# Shaping a nanobody against EthD

The starting design is a 118-residue nanobody set against a helix and nearby strand of EthD, the ethyl tert-butyl ether degradation protein from Comamonadaceae.

Target sequence: MTRYASMVLANPVPGREDAFNDWYTHVHIPDVLTIDGIVAATRYRLVAQRGGDPAIAGFSYLTIYEIETDDLRRVFRTLVARMGTALMPMSDAIAPERAFYDWEVLGPRVLADRAGVAAAAGARELPDAAVSEESA

Starting nanobody: EVQLVESGGGLVQPGGSLRLSCAASDYISNFDYMGWYRQAPGKGREFVAAIYSDGDTFYADSVKGRFTISRDNSKNTVYLQMNSLRAEDTAVYYCAAFRFSGSFPLYWGQGTQVTVSS

Here is the predicted structure of the unmutated complex.
């Protein structure tokens, strides 16, 4: 099976942020997670934009779905078949403009090695501020 | 904003045929999917059929072999040919369109009534 991340950018209708977040978290995500091949979801709120492409600017919310499948088109076909039906009701609190990006996973999740990081930083002859900030 | 306008609904006898049309106000080649959904009285909306931008199609099990979805990019129109109609096909039929790249809304039409009755 191949692993993907599906990135969904969205906004609430102005003045409807609480309803949007309630629906998204408690209704929408559980519905989406019933689709075979979608194995997890994480929601994010924008805290800062450090530059960016004007074409995707203006979204305050992101959901990342983790997908494991050998047929990604089937996963999205199922989503199309359910969205807007009784199986996946949409809210009037979500603004109609959304953006979707699908990414293939290139490798395993790499975790920080805190002991190794401290040792490596101490071994490098860095400017004095960097050495004084590193400890194991 | 994209407008979708359905037409071709009507009253038909069981075993009869109808062809629905969905005219779009934008190039239909710009959408990743276009499709048909339906809602019977007192029921939730359900999926009927969809067509990818590359021409690949998929159908709800209840309509496979009886319904055919197609597209004509030159007319910005998607069609639903409905054959061997049954009473349970009675519903308002809605056209919908998706685009998956960049900024993306789900567009819906206003619906067209199909009634299968003797």
């Amino acid at each position: 099976m191949t692993r993907y991340a599906s990135m969904v950018l969205a906004n609430p209708v102005p003045g409807r942020e609480d309803a949007f977040n309630d629906w998204y978290t408690h209704v929408h995500i559980p519905d989406v997670l019933t689709i075979d091949g979608i194995v997890a979801a994480t929601r994010y709120r924008l805290v800062a934009q450090r530059g960016g492409d004007p074409a995707i600017a203006g979204f305050s919310y992101l959901t990342i779905y983790e997908i494991e499948t050998d047929d990604l088109r089937r996963v999205f076909r199922t989503l199309v078949a359910r969205m807007g039906t009784a199986l996946m009701p949409m809210s009037d609190a979500i603004a109609p403009e959304r953006a979707f990006y699908d990414w293939e996973v290139l490798g395993p999740r790499v975790l920080a090695d805190r002991a190794g990081v401290a040792a490596a930083a101490g071994a490098r002859e860095l400017p004095d501020a960097a050495v004084s900030e590193e400890s194991a | 904003e994209v407008q979708l306008v359905e037409s071709g609904g009507g009253l038909v006898q069981p075993g009869g045929s109808l062809r629905l049309s969905c005219a779009a106000s934008d190039y239909i080649s710009n959408f990743d999917y276009m499709g048909w959904y339906r809602q019977a009285p007192g029921k939730g909306r359900e999926f009927v059929a969809a067509i990818y931008s590359d021409g690949d199609t998929f159908y709800a099990d209840s309509v496979k072999g009886r319904f055919t979805i197609s597209r004509d990019n030159s007319k910005n129109t998607v069609y639903l040919q409905m054959n061997s109609l049954r009473a349970e096909d009675t519903a308002v039929y809605y056209c919908a369109a998706f685009r998956f790249s960049g900024s993306f809304p789900l567009y819906w039409g206003q619906g067209t009534q199909v009634t299968v009755s003797s």

Numbering is sequential along each chain, not by an antibody scheme. Every structure and outcome here comes from computer prediction rather than experiment.

The nanobody's Tyr33, Tyr37, Phe47 and Phe58 gather around the target's helix near Val80 and Ala81. In CDR2, Tyr52 rests on target Arg73, while Asp54 and Asp56 form salt bridges with it. CDR3 reaches target Met83 and the stretch from Pro96 to Arg98.

Each step mutates the template, meaning the best design so far. Mutations always belong to the nanobody.

## 1. What does Y33F+F98A+S101R+L106F do?

The nanobody's Tyr33 touches target Val80, its Phe98 and Leu106 lie against Met83, and its Ser101 grazes the target's Phe100. The combination is computed to be unfavorable. No reliable pose emerges, perhaps because alanine leaves a gap beside Met83, and the template stays.

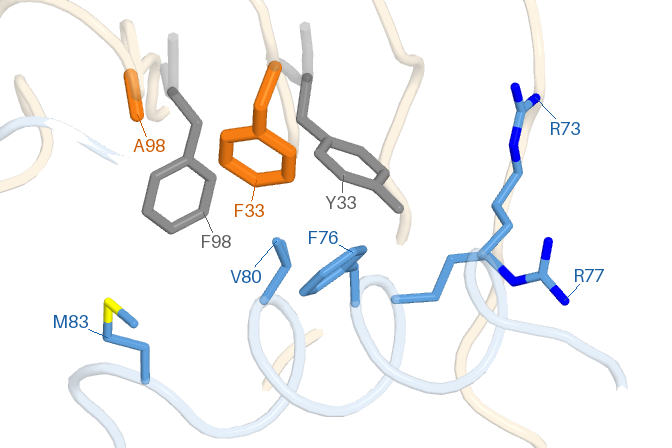
Y33F and F98A near target Val80 and Met83, with old side chains gray, new ones orange and target residues blue. In every panel, a dashed line is a polar contact in that particular model; the text counts only contacts that most of the models share.

## 2. How does Y33R+F58E+S103R+L106M fare?

In the template, Tyr33 and Phe58 share target Val80, Phe58 also meets Arg77, Ser103 touches Glu97, and Leu106 touches Met83. Predicted binding is improved, making this the new template.

The new Arg103 forms a salt bridge with target Glu97, leans on Phe59 and hydrogen-bonds to the backbones of Ala55 and Arg98. The nanobody's Glu58 sits against target Arg77, which gains a salt bridge from Asp54. Arg33 still meets target Val80, while Met106 makes only glancing contact. Better charge matching plausibly helps, though no mutation is isolated.

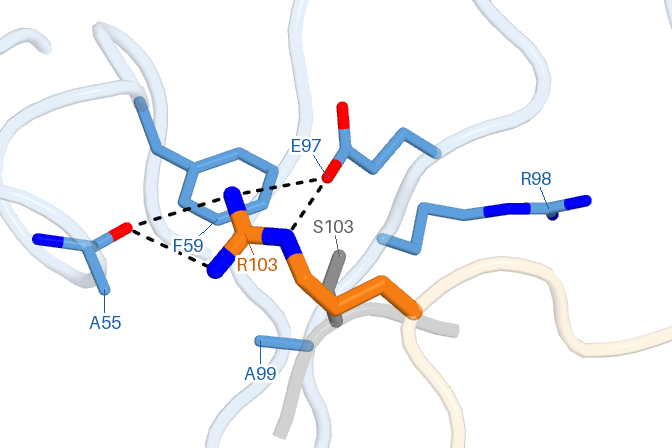
S103R with target Ala55, Phe59, Glu97 and Arg98.

## 3. What follows from Y52E+D56Q+E58D+F104K?

The nanobody's Tyr52 and Glu58 flank target Arg77, Asp56 pairs with Arg73 and Arg77, and Phe104 covers Pro96 and Glu97. The modelled interface deteriorates sharply. Losing two rings and a bridging charge may explain why no dependable pose remains.

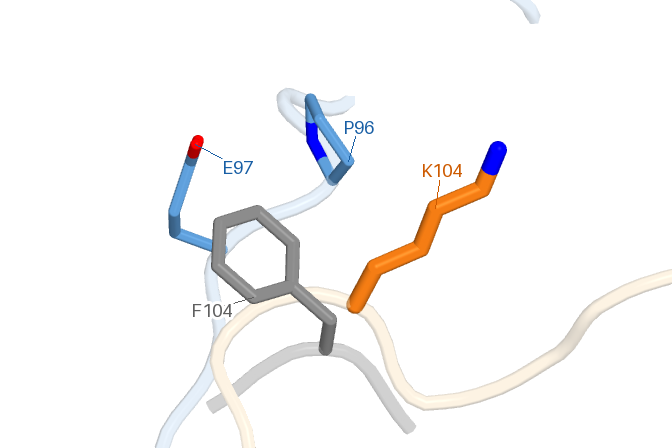
F104K beside target Pro96 and Glu97.

## 4. What about R33Q alone?

The template's Arg33 rests against target Val80. The modelled interaction gets stronger, and Gln33 is carried forward. It keeps that contact, while the nanobody's Tyr37 gains packing and a backbone hydrogen bond at target Ala81. In this setting, the shorter side chain may let the framework settle closer.

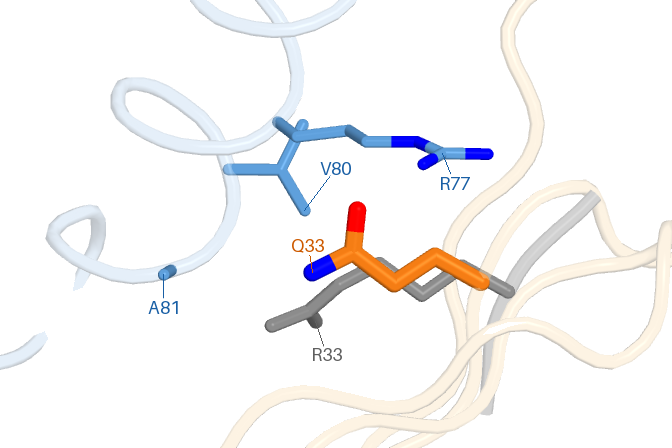
R33Q near target Arg77, Val80 and Ala81.

## 5. Where does Q33Y+F100L+R103N+F104Y lead?

The nanobody's Gln33 meets target Val80 and its Phe100 meets Phe76. Its Arg103 touches target Phe59, Glu97 and the Arg98 backbone, and Phe104 also touches Glu97. Predicted binding is reduced. Tyr33 holds on to target Val80, but the three new CDR3 residues only skim the surface, and Tyr37 loses its bond to target Ala81. A looser CDR3 is the likely cost.

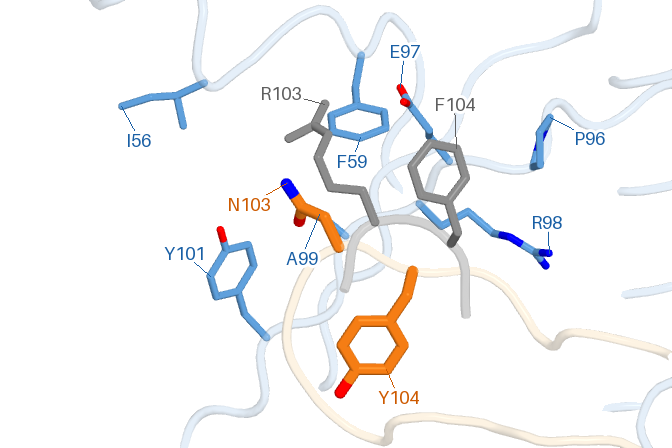
R103N and F104Y near target Phe59, Pro96, Glu97 and Arg98.

## 6. What does S101R do on its own?

The nanobody's Ser101 has no lasting contact with the target. Predicted binding is essentially unchanged. Arginine finds no partner either, so serine stays.

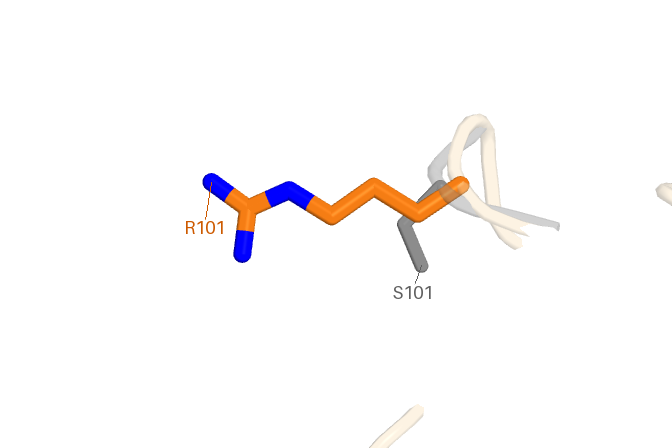
S101R, with no target residue close enough to draw.

## 7. How does F98L play out?

The nanobody's Phe98 spans target Val80 and Met83. This mutation is predicted to diminish binding greatly and is not kept. Leucine reaches only Val80, and hydrogen bonds from the nanobody's Tyr37 and Arg45 to the target's Ala81 and Gly84 backbones disappear. With these neighbors, the ring seems necessary to cover Met83.

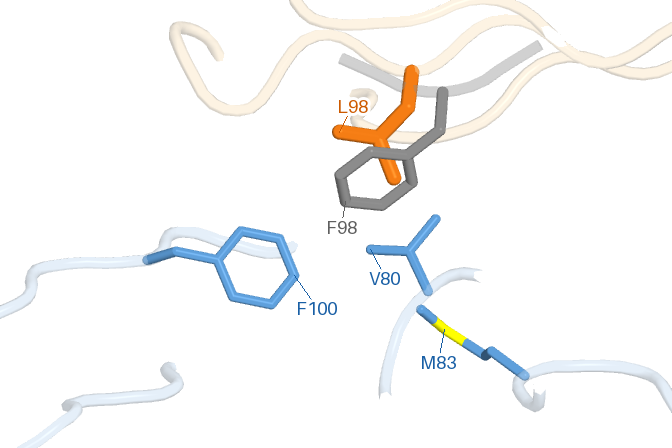
F98L beside target Val80, Met83 and Phe100.

## 8. What comes of Y52E+F100K+G102K+P105L?

The template's Tyr52 touches target Arg77, its Phe100 touches Phe76, its Gly102 brushes Arg98, and its Pro105 lies on the target's Arg98 and Phe100. The set is computed to be strongly unfavorable, with no convincing pose. Charges replacing two packing rings could be responsible.

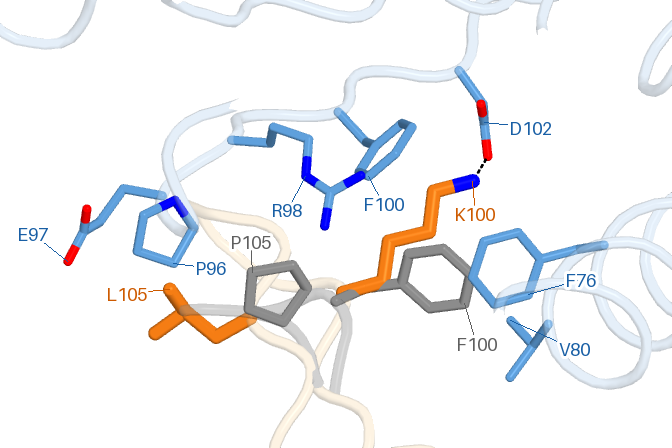
F100K and P105L near target Phe76, Arg98 and Phe100.

## 9. What happens with Q33R+F98L+F100L+P105I?

The nanobody's Gln33 and Phe98 meet target Val80, with Phe98 also on Met83. Its Phe100 touches target Phe76, and Pro105 touches the target's Arg98 and Phe100. Together the mutations are predicted to boost binding, and all enter the template.

Arg33 stays on target Val80, both leucines meet Phe76, and Ile105 meets Glu97. The nanobody's Arg103 loses its backbone bond to target Arg98, but its unmutated Phe104 now packs against Phe76, Val80 and Met83. That ring may take over the old job of Phe98, which would explain why leucine works here but not in step 7.

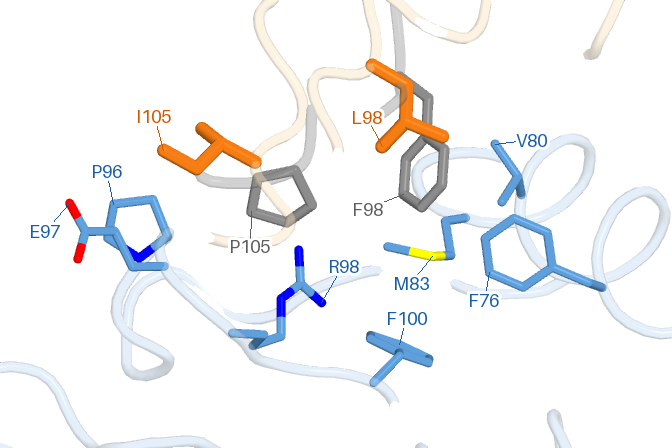
F98L and P105I among target Phe76, Val80, Met83 and Glu97.

## 10. Does S101R matter in this setting?

The nanobody's Ser101 still has no steady partner. The modelled interaction stays about level. Arginine again makes no lasting contact, and the template stands.

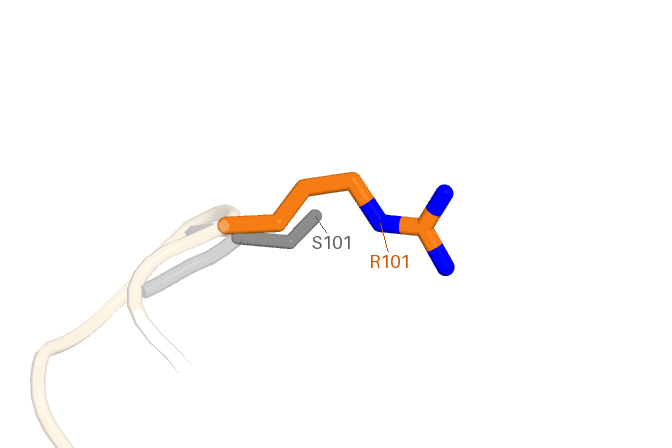
S101R, with no target residue within drawing range.

## 11. What is the effect of R33K?

The template's Arg33 lies against target Val80. Predicted binding is greatly reduced, and no reliable pose is found. Positive charge alone is evidently not enough, but the contacts do not explain so large a drop.

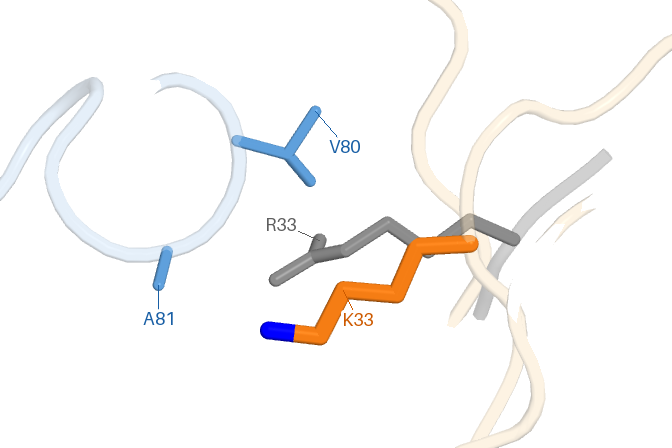
R33K beside target Val80 and Ala81.

## 12. How does R33Y+E58D+F104Y+I105L turn out?

The nanobody's Arg33, Glu58 and Ile105 touch target Val80, Arg77 and Glu97 respectively. Its Phe104 nestles among the target's Phe76, Val80, Met83, Arg98 and Phe100. The modelled interaction gets weaker.

Tyr33 keeps its contact, but Asp58 hardly reaches target Arg77, Tyr104 loses Val80, and Leu105 shifts to Pro96. Tyr37 also loses its bond to target Ala81. A shorter acid and a hydroxyl in a largely nonpolar pocket may both contribute.

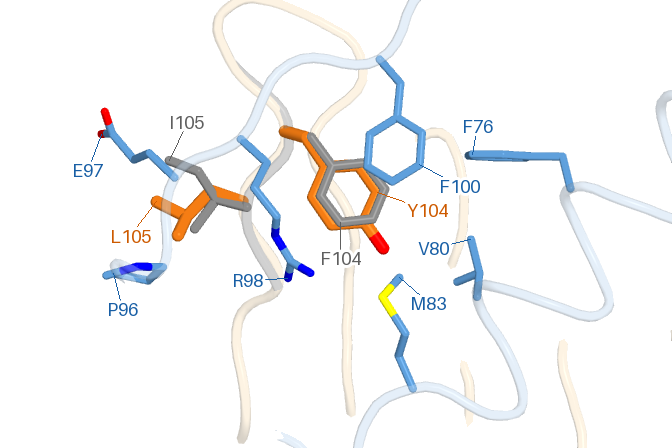
F104Y and I105L near target Phe76, Val80, Met83 and Pro96.

## 13. What does R33M+Y52D+E58Y+I105Y bring?

In the template, Arg33 meets target Val80, Tyr52 and Glu58 meet Arg77, and Ile105 meets Glu97. The modelled interface deteriorates badly, leaving no trustworthy pose. Changing both neighbors of Arg77 is one possible cause.

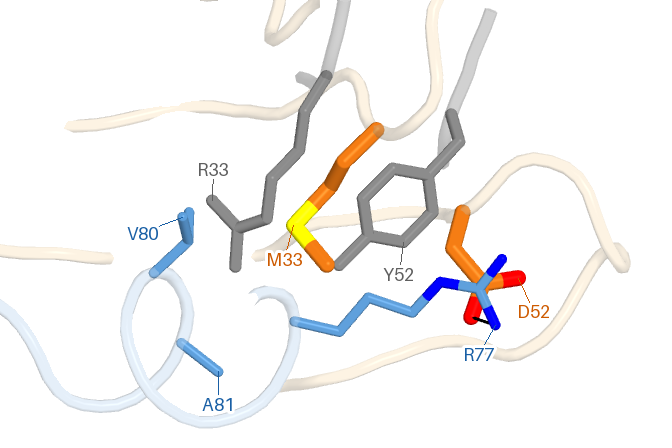
R33M and Y52D near target Arg77, Val80 and Ala81.

## 14. And Y52Q+D56Q+F104M+I105R?

The nanobody's Tyr52 and Asp56 hold target Arg77, with Asp56 also bridging to Arg73. Its Phe104 fills the pocket by target Met83, and Ile105 touches Glu97. The modelled interaction gets much weaker, without a settled pose. Disturbing the charged and nonpolar patches together may be too much.

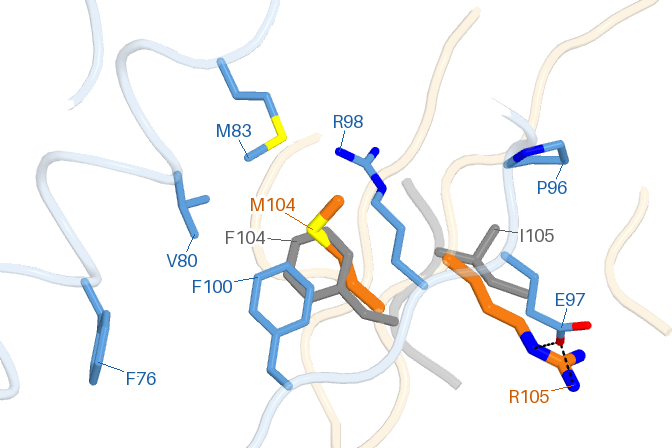
F104M and I105R near target Phe76, Met83, Glu97 and Arg98.

## 15. What does I105Y change?

The template's Ile105 rests on target Glu97. Predicted binding barely moves, so isoleucine stays. Tyrosine adds contact with target Pro96, and the nanobody's Arg103 gains hydrogen bonds to the Ala55 and Ala57 backbones. Extra contacts do not guarantee a better prediction.

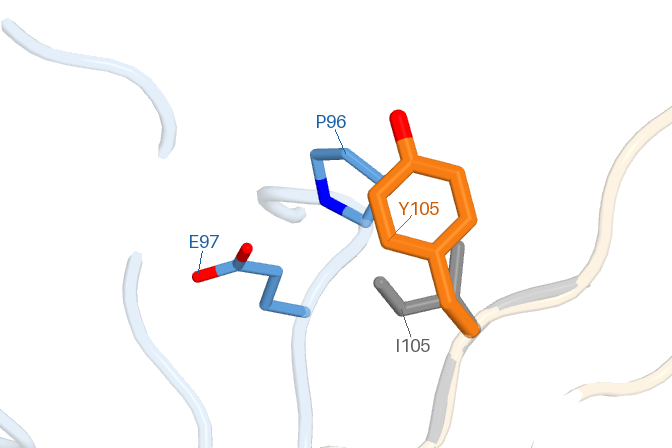
I105Y beside target Pro96 and Glu97.

## 16. What results from R33E+Y52N+D56P+F104W?

The nanobody's Arg33 touches target Val80, Tyr52 touches Arg77, Asp56 pairs with Arg73 and Arg77, and Phe104 occupies the pocket by Phe76. The combination is computed to be highly unfavorable, and its pose is uncertain. Proline removes salt bridges and tryptophan may crowd the pocket, but the effects cannot be separated.

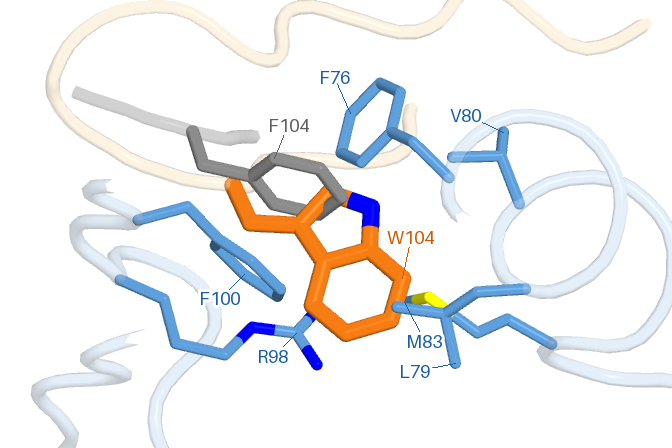
F104W laid onto the template's pose, near target Phe76, Val80, Met83 and Phe100.

## 17. What about Y52M+L98N+L100V+R103G?

The template's Tyr52 meets target Arg77, both leucines meet Phe76, and Leu98 also touches Val80. Its Arg103 leans on target Phe59 and pairs with Glu97. Predicted binding falls steeply, and no credible pose survives. Lost nonpolar packing and the missing salt bridge are plausible causes.

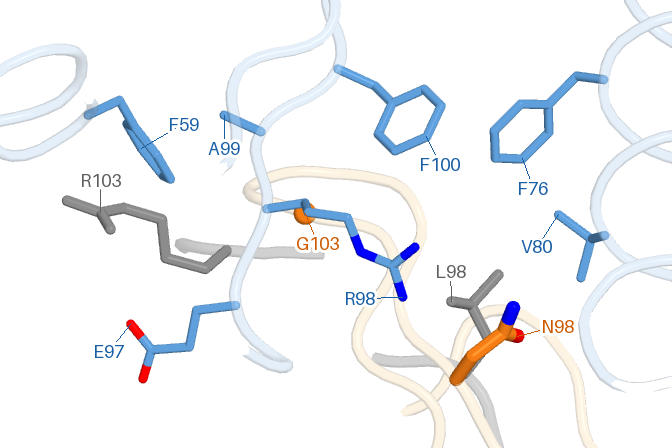
R103G and L98N laid onto the template's pose, near target Phe59, Phe76, Val80 and Glu97.

## What EthD wants from a binder

The best design comes from step 9 and carries Y33R+F58E+F98L+F100L+S103R+P105I+L106M. Its modelled interface is confident, and its predicted binding is far better than the starting design's.

Final nanobody: EVQLVESGGGLVQPGGSLRLSCAASDYISNFDRMGWYRQAPGKGREFVAAIYSDGDTEYADSVKGRFTISRDNSKNTVYLQMNSLRAEDTAVYYCAALRLSGRFIMYWGQGTQVTVSS

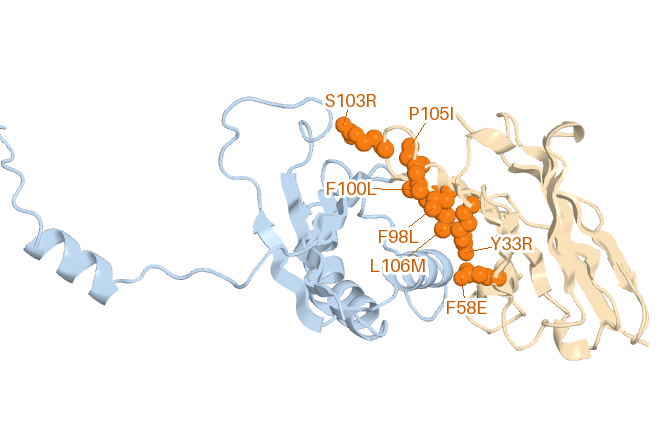
The final complex, with the target pale blue, the nanobody pale orange and side chains that differ from the start as orange spheres.

The predictions favor matched charges around a nonpolar center. The nanobody's Asp54, Asp56 and Glu58 supply acids near target Arg73 and Arg77, with Tyr52 packing alongside, while its Arg103 answers target Glu97. Between them, its Leu98, Leu100 and Phe104 cover the patch formed by target Phe76, Val80 and Met83. Framework residues Tyr37 and Arg45 hydrogen-bond to the target's backbone, and Phe47 rests on target Ala81.

Position 33 suits arginine or glutamine, depending on context, but not lysine. Position 101 is indifferent between serine and arginine, and 105 accepts isoleucine or tyrosine.

The predictions argue against shrinking the nanobody's Phe98 unless another side chain covers target Met83. They also discourage replacing its Tyr52, Asp56, Glu58, Arg103 or Phe104, although those replacements all come bundled with other mutations, so their individual costs remain uncertain.